# A minibinder for a twin-arginine translocation pathway signal protein

The binder covers a surface of helices and loops on the twin-arginine translocation pathway signal protein from Gammaproteobacteria, where aromatic and aliphatic side chains mix with polar and charged ones. It is 65 residues long and meets this surface with two helices.

Target sequence: MTYKKIPYQTCGQILPRFTASDEAKELLNEELSVEQTIQLLQDNALNNDLVQFLAHALPVREAIWWASLCIQLRNDVWNATQAQCIQTAQQWVQAPAEDLRRKAELLSNRLELNCGPSWLAQAIFWNGSGSIVAPDLPAVLPDPFLYAKAVAGSINHAAALPNWEGSEEYYSQSVNYALDIAAGGNGGKG

Starting binder: MEDEEEIEEEAEKELGKHLRMFAKIVRTHREELTGEDEKSRKLWERLLQSADEILEWLMKQVRKV

Computed backbone of the complex, before any changes:
């Protein structure tokens, strides 16, 4: 299977961007293809590592879209502010805009990174298109992969809700969304 | 010159707010490690690892300014 939206060919191009678990480090080596890496992580049920890997493998718009779909798998639990994070992410992906990015900053600050949607909003704020300080100050741009850490944080934080109920299915669906997006889709059946 | 120094100080102050927010989140998560089971501890530790990486990046930016 060809993941045309992943602009890397090997594990070694992605893995150094985050800290993998000891288990994943024992399985993986830098020479594996992206496809081989994904398969090994899936086969060994290393879901957290797989989410981290995919978040750092996907370009920022695809990663944020992916996270928004994953967070929606838990739609039963989100309050109005948390739902705004999801809505803002999907609006931003369709039509990236600075006002949406700054709205996401305010939403994440309000939610204090205590939930998946807050981490999703943080990823939008850190997408790389603008400064992380006030607009009237000299720009400070985020590290190119800071968005990916927030994307992974959002998806993995939501996996534990409530009390890990349904987390196995949640991760299975989350990964399926990512692979469809990586292949050029929009997440499939959505 | 004086205006530039004031602007740099304000940027450093704003980066410091982000730093303190993430430091609070990391500390809170570590103090509130939940679950009586190993699965919960391992997954929260991985989430905290992401927050730690972000915190380290922010600390580097504050020191640069």
């Amino acid at each position: 299977m060809t993941y045309k939206k992943i602009p890397y060919q090997t594990c070694g191009q992605i893995l150094p961007r985050f800290t993998a678990s000891d288990e994943a480090k024992e399985l993986l080596n830098e020479e594996l293809s992206v496809e081989q890496t994904i398969q090994l992580l899936q086969d060994n049920a290393l879901n957290n590592d797989l989410v981290q890997f995919l978040a750092h493998a996907l370009p920022v718009r695809e990663a944020i879209w992916w996270a928004s779909l994953c967070i929606q798998l838990r739609n039963d639990v989100w309050n109005a502010t948390q739902a705004q994070c999801i809505q803002t992410a999907q609006q931003w992906v369709q039509a990236p805009a600075e006002d949406l990015r700054r709205k996401a900053e305010l939403l994440s600050n309000r939610l204090e990174l205590n939930c998946g949607p807050s981490w999703l909003a943080q990823a939008i704020f850190w997408n790389g298109s603008g400064s992380i300080v006030a607009p009237d100050l000299p720009a400070v741009l985020p590290d190119p992969f800071l968005y990916a850490k927030a994307v992974a944080g959002s998806i993995n934080h939501a996996a534990a809700l409530p009390n890990w109920e349904g987390s196995e299915e949640y991760y299975s669906q989350s990964v399926n969304y990512a692979l469809d997006i990586a292949a050029g889709g929009n997440g499939g059946k959505g | 010159m004086e205006d530039e120094e004031e602007i740099e100080e304000e940027a450093e102050k704003e980066l410091g707010k982000h730093l303190r927010m993430f430091a609070k989140i990391v500390r809170t998560h570590r103090e509130e490690l939940t679950g009586e089971d190993e699965k919960s501890r391992k997954l929260w530790e991985r989430l905290l690892q992401s927050a730690d990486e972000i915190l380290e990046w922010l600390m580097k930016q504050v020191r640069k300014v």

Each round changes the baseline, the best design so far, and is judged against it. All structures and binding effects are computed rather than measured, and may be mistaken.

## Round 1: I7Q/E10V/L43D

In the binder's first helix, I7 and E10 rest on target loop residues P138 and L137, respectively. In the second, L43 lies against target N48 and W164. What does I7Q/E10V/L43D do?

Prediction: Predicted affinity is essentially unchanged, and the baseline stays. Q7 and V10 still meet the loop, while D43 keeps only W164. Binder K39 and S40 lose W164 as binder W44 gains it and target A160, so gains and losses may cancel.

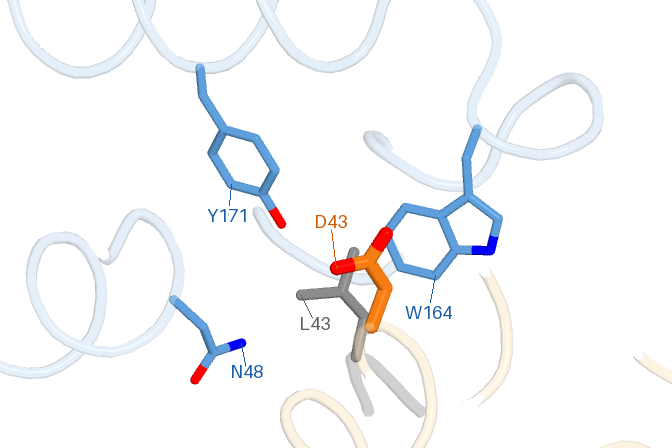
L43D beside target N48, W164 and Y171, with the old side chain gray, the new one orange and target residues blue. In every panel, a dashed line is a polar contact in that particular model; the text follows the consensus of the predictions, so the two can differ.

## Round 2: F22N/S40Y/E53W

Binder F22 touches target L113 and W126, binder S40 hydrogen-bonds to target W164, and binder E53 hydrogen-bonds to target T19 while lying against K149. How does F22N/S40Y/E53W fare?

Prediction: The combination is predicted to diminish binding and is dropped. No reliable bound arrangement emerges. Replacing the carboxylate at 53 with a bulky ring could disrupt its polar site, but the individual substitutions cannot be judged.

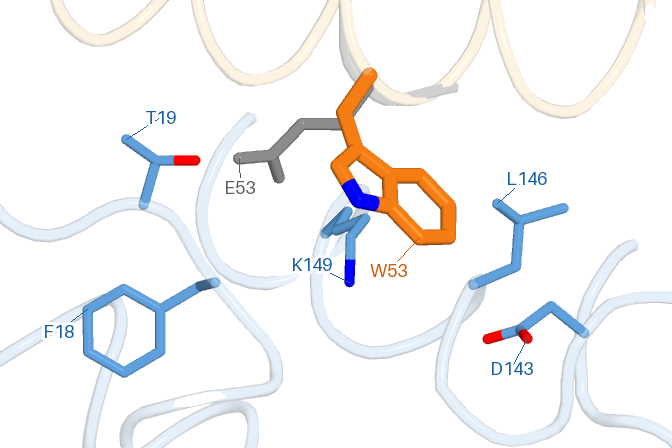
E53W with target F18, T19, D143, L146 and K149.

## Round 3: I54T

Binder I54, in the second helix, nestles against target W126, L146 and K149. What follows from I54T?

Prediction: Predicted affinity decreases, so isoleucine stays. T54 reaches only W126. Threonine is also branched but is smaller and more polar, and probably underfills this largely nonpolar site.

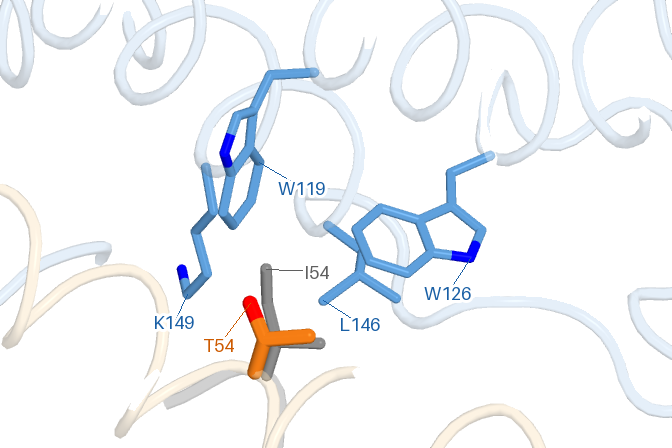
I54T with target W119, W126, L146 and K149.

## Round 4: L15V

Binder L15, in the first helix, meets the target loop at I132, V133 and V140. What is the effect of L15V?

Prediction: Modelled binding holds about level, and the baseline is retained. The shorter valine touches only V140, but binder A11 picks up target L137 and binder H18 picks up target F125, perhaps compensating.

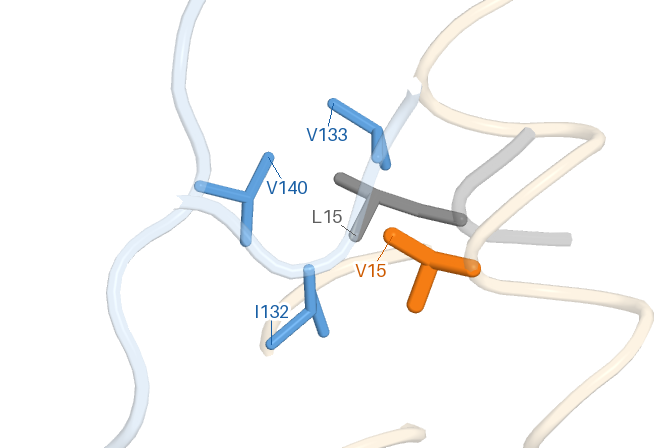
L15V with target I132, V133 and V140.

## Round 5: W57R

Binder W57, late in the second helix, spreads across target I132, L141, P142, D143 and L146. How does W57R compare?

Prediction: Predicted affinity barely moves, and tryptophan stays. R57 keeps L146 and forms a salt bridge with D143, though it sits near the like charge of target K149. Binder Q61 adds hydrogen bonds to the L141 and D143 backbone. These polar gains may offset the ring's lost packing.

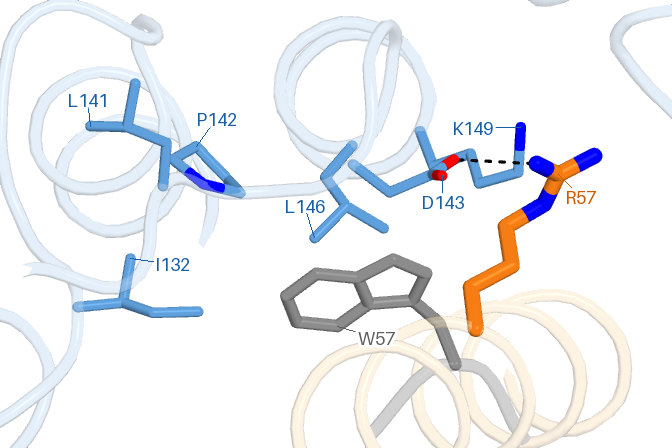
W57R with target I132, L141, P142, D143, L146 and K149.

## Round 6: K42H/W57N

Binder K42 forms a salt bridge with target E23, and binder W57 covers target I132, L141 to D143, and L146. What happens with K42H/W57N?

Prediction: This pair is predicted to diminish binding and is set aside. The binder has no dependable placement. Mostly neutral histidine is a poor salt-bridge partner, and asparagine offers neither tryptophan's surface nor arginine's reach and charge. Either change could be responsible.

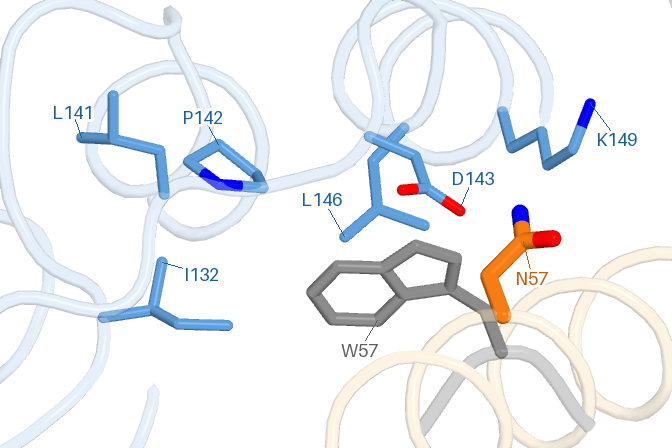
W57N with target I132, L141, P142, D143, L146 and K149.

## Round 7: L15M

Binder L15 sits against the nonpolar target residues I132, V133 and V140. What does L15M bring?

Prediction: No appreciable change in affinity is predicted, so leucine remains. Methionine touches the same residues, presumably because its flexible, nonpolar chain fills a similar space.

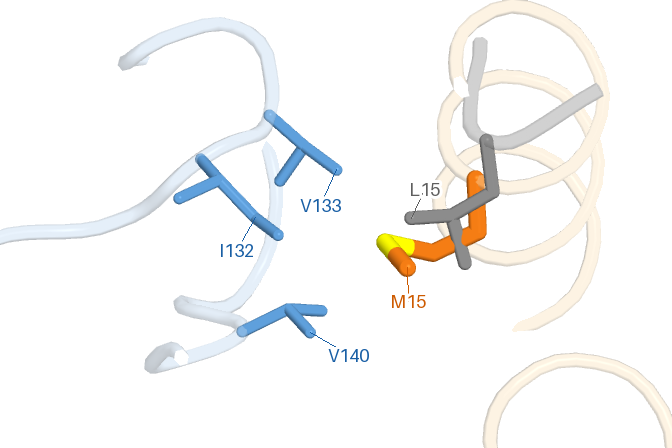
L15M with target I132, V133 and V140.

## Round 8: I7H

Near the start of the first helix, binder I7 leans on target P138. How does the design respond to I7H?

Prediction: Expected binding stays about the same, as does the baseline. H7 touches target L137 as well as P138, and binder A11 also reaches L137. Together with the glutamine in round 1, this suggests a tolerant position at the interface's edge.

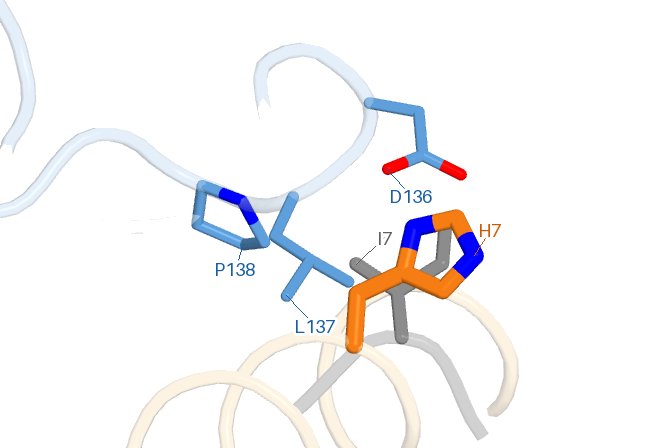
I7H with target D136, L137 and P138.

## Round 9: L43H

Binder L43, early in the second helix, lies against target N48 and W164 without hydrogen bonding. What comes of L43H?

Prediction: L43H is predicted to boost binding and becomes the baseline. Histidine hydrogen-bonds to target N48 and the N156 backbone while resting against N156 and W164. Binder W44 also gains target A160. A ring that both packs and hydrogen-bonds seems to suit this mixed site, where aspartate, tried alongside other substitutions, touches only W164.

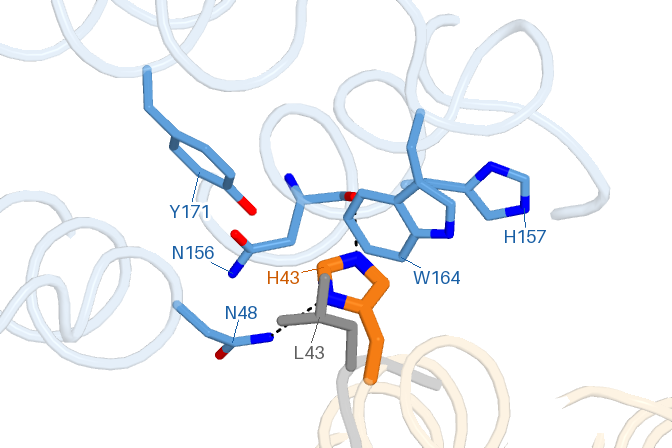
L43H with target N48, N156, H157, W164 and Y171.

## Round 10: L15E/S40P

Binder L15 contacts target I132, V133 and V140, while binder S40 hydrogen-bonds to target W164. Where does L15E/S40P leave the design?

Prediction: Predicted affinity is roughly unchanged, and the pair is not adopted. The binder shifts, leaving E15 without a stable partner and P40 resting on W164. Binder E14 and H18 lose their hold on the target loop, but binder D3, E6 and I7 make new contacts at L137 or P138, which may make up the difference.

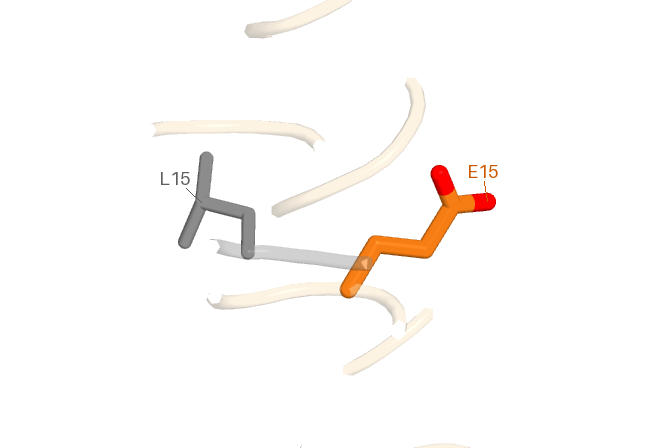
L15E, with the old binder overlaid on the new pose and no target residue near enough to draw.

## Round 11: Q49H

Midway along the second helix, binder Q49 touches target T19. What results from Q49H?

Prediction: Computed binding is much as before, so glutamine stays. H49 keeps the contact and adds a hydrogen bond to T19. Binder H18 gains target F125, while binder H29 loses target N114. The new bond may add little because water competes for the same polar groups.

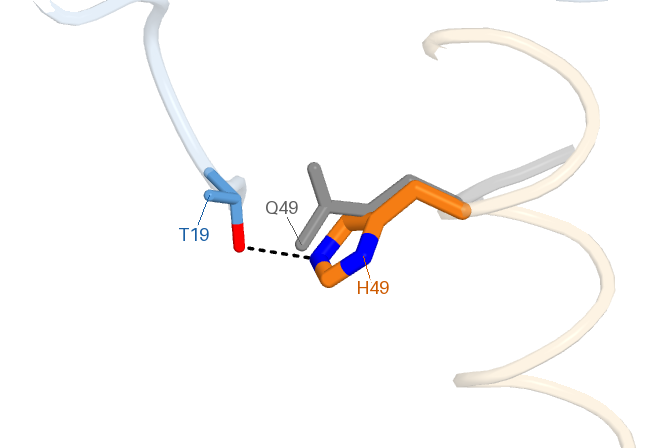
Q49H with target T19.

## Round 12: I25M/L47F

Binder I25, in the first helix, touches target E112 and L113. Binder L47, in the second, meets target W119, G153 and H157. What does I25M/L47F do?

Prediction: Predicted affinity increases greatly, and both substitutions enter the baseline. M25 keeps L113 and trades E112 for W119, while F47 sets a larger, aromatic surface against leucine's former partners. Binder F22 also gains W119, and binder H18 and M21 gain target F125 and N109, respectively. Fuller packing around W119 plausibly outweighs the loss of binder H43's hydrogen bond to target N48 and binder H29's contact with target N114. Neither substitution is tested alone.

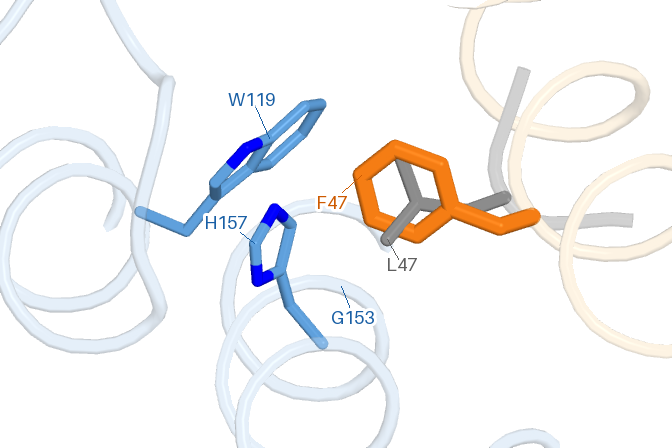
L47F with target W119, G153 and H157.

## Round 13: E4D/F22A/S40H

Binder E4 has no lasting target contact. Binder F22 now touches target L113, W119, Q122 and W126, and binder S40 hydrogen-bonds to target W164. How does E4D/F22A/S40H fare?

Prediction: The trio is predicted to boost binding and is carried forward. D4 remains free, and A22 only grazes L113. H40 both hydrogen-bonds to W164 and lies against it, though binder K39 loses that residue. Binder H29 regains target N114 and hydrogen-bonds to H157, while binder M21 reaches target E112. Removing phenylalanine might ease crowding near M25 and F47, or H40 might supply the gain; the effects cannot be separated.

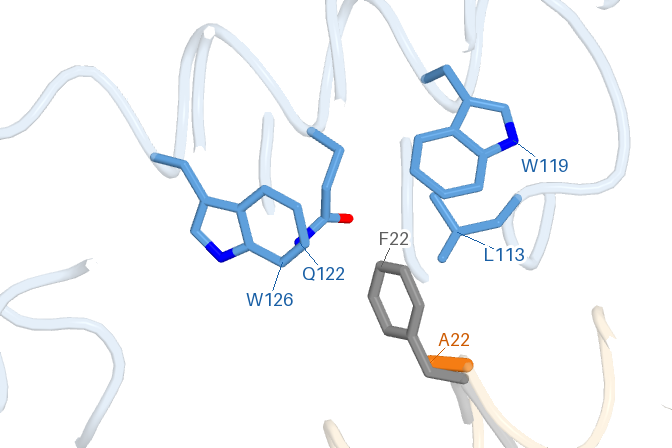
F22A with target L113, W119, Q122 and W126.

## Round 14: L15Q/H18R/Q61K

Binder L15 meets target I132, V133 and V140. Binder H18 rests on target F125 and hydrogen-bonds to the I132 backbone, while binder Q61 brushes target V140. What follows from L15Q/H18R/Q61K?

Prediction: Predicted affinity decreases sharply, and the baseline stands. The binder shifts, and Q15 hydrogen-bonds to target W126 and the I132 backbone, R18 to N109, and K61 to the L141 backbone. However, binder E10 loses target L137, and binder E14 loses target V133 and A134. The first helix's disrupted fit along this loop may be the cost. Position 15 tolerates several earlier changes, making H18R a suspect, but no substitution is isolated.

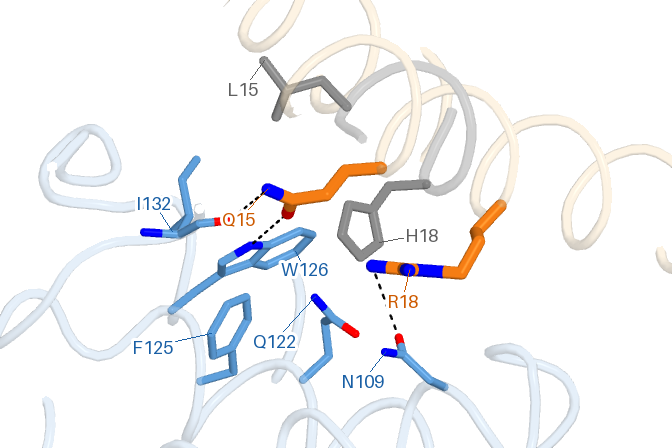
L15Q/H18R with target N109, Q122, F125, W126 and I132, the old binder overlaid on the new pose.

## Round 15: L19A

Binder L19, in the first helix, makes no persistent contact with the target. What is the effect of L19A?

Prediction: L19A is predicted to diminish binding, so leucine stays. Alanine also has no steady target partner, yet binder M21 loses target N109 and binder H29 loses target N114 and H157. Direct contacts at position 19 do not explain this; leucine may support the binder's own fold.

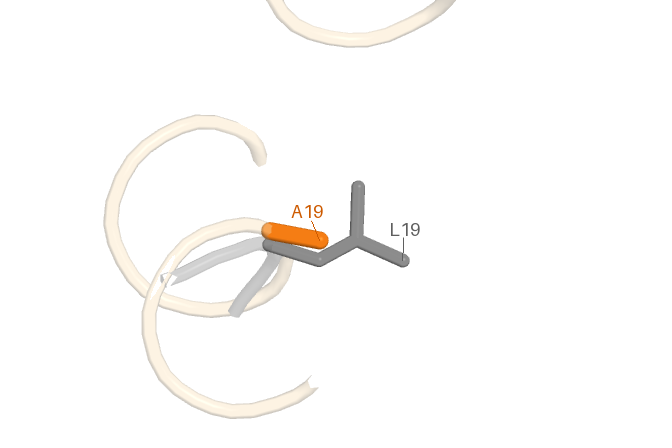
L19A, with no target residue close enough to draw.

## The final design and what this target wants

The best design comes from round 13 and carries E4D/F22A/I25M/S40H/L43H/L47F. Its predicted affinity is far above the starting binder's, and its interface is modelled with confidence.

Final binder: MEDDEEIEEEAEKELGKHLRMAAKMVRTHREELTGEDEKHRKHWERFLQSADEILEWLMKQVRKV

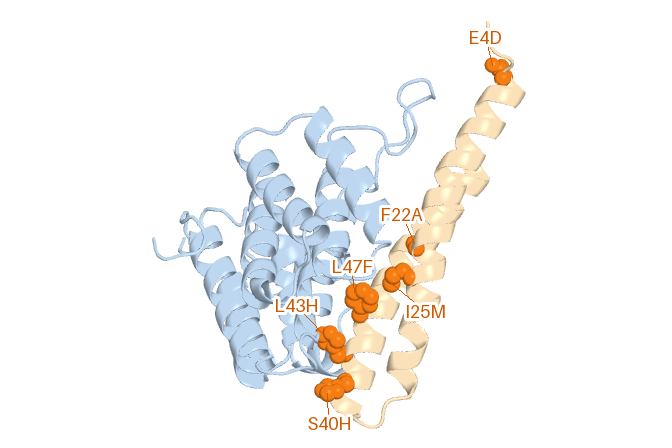
The final complex, with the target pale blue, the binder pale orange and side chains that differ from the start as orange spheres.

The predictions favor substantial nonpolar side chains around target W119 and W126: binder M25 and F47 as a pair, plus I54. Near target N156 and W164, they favor a polar ring at binder position 43. Histidine at 40 and alanine at 22 also fit, though their support comes only from a combination.

Binder position 57 accepts tryptophan for broad packing or arginine for pairing with target D143. Binder H18 against target F125 and I132, K42 against target E23, and E53 against target T19 and K149 seem worth keeping, although each is replaced only in company. Binder positions 7, 15 and 49 appear more forgiving.

The predictions argue against a small polar residue at binder position 54, against trimming binder L19 to alanine, and against trading the first helix's fit along the target's I132 to V140 loop for scattered new hydrogen bonds.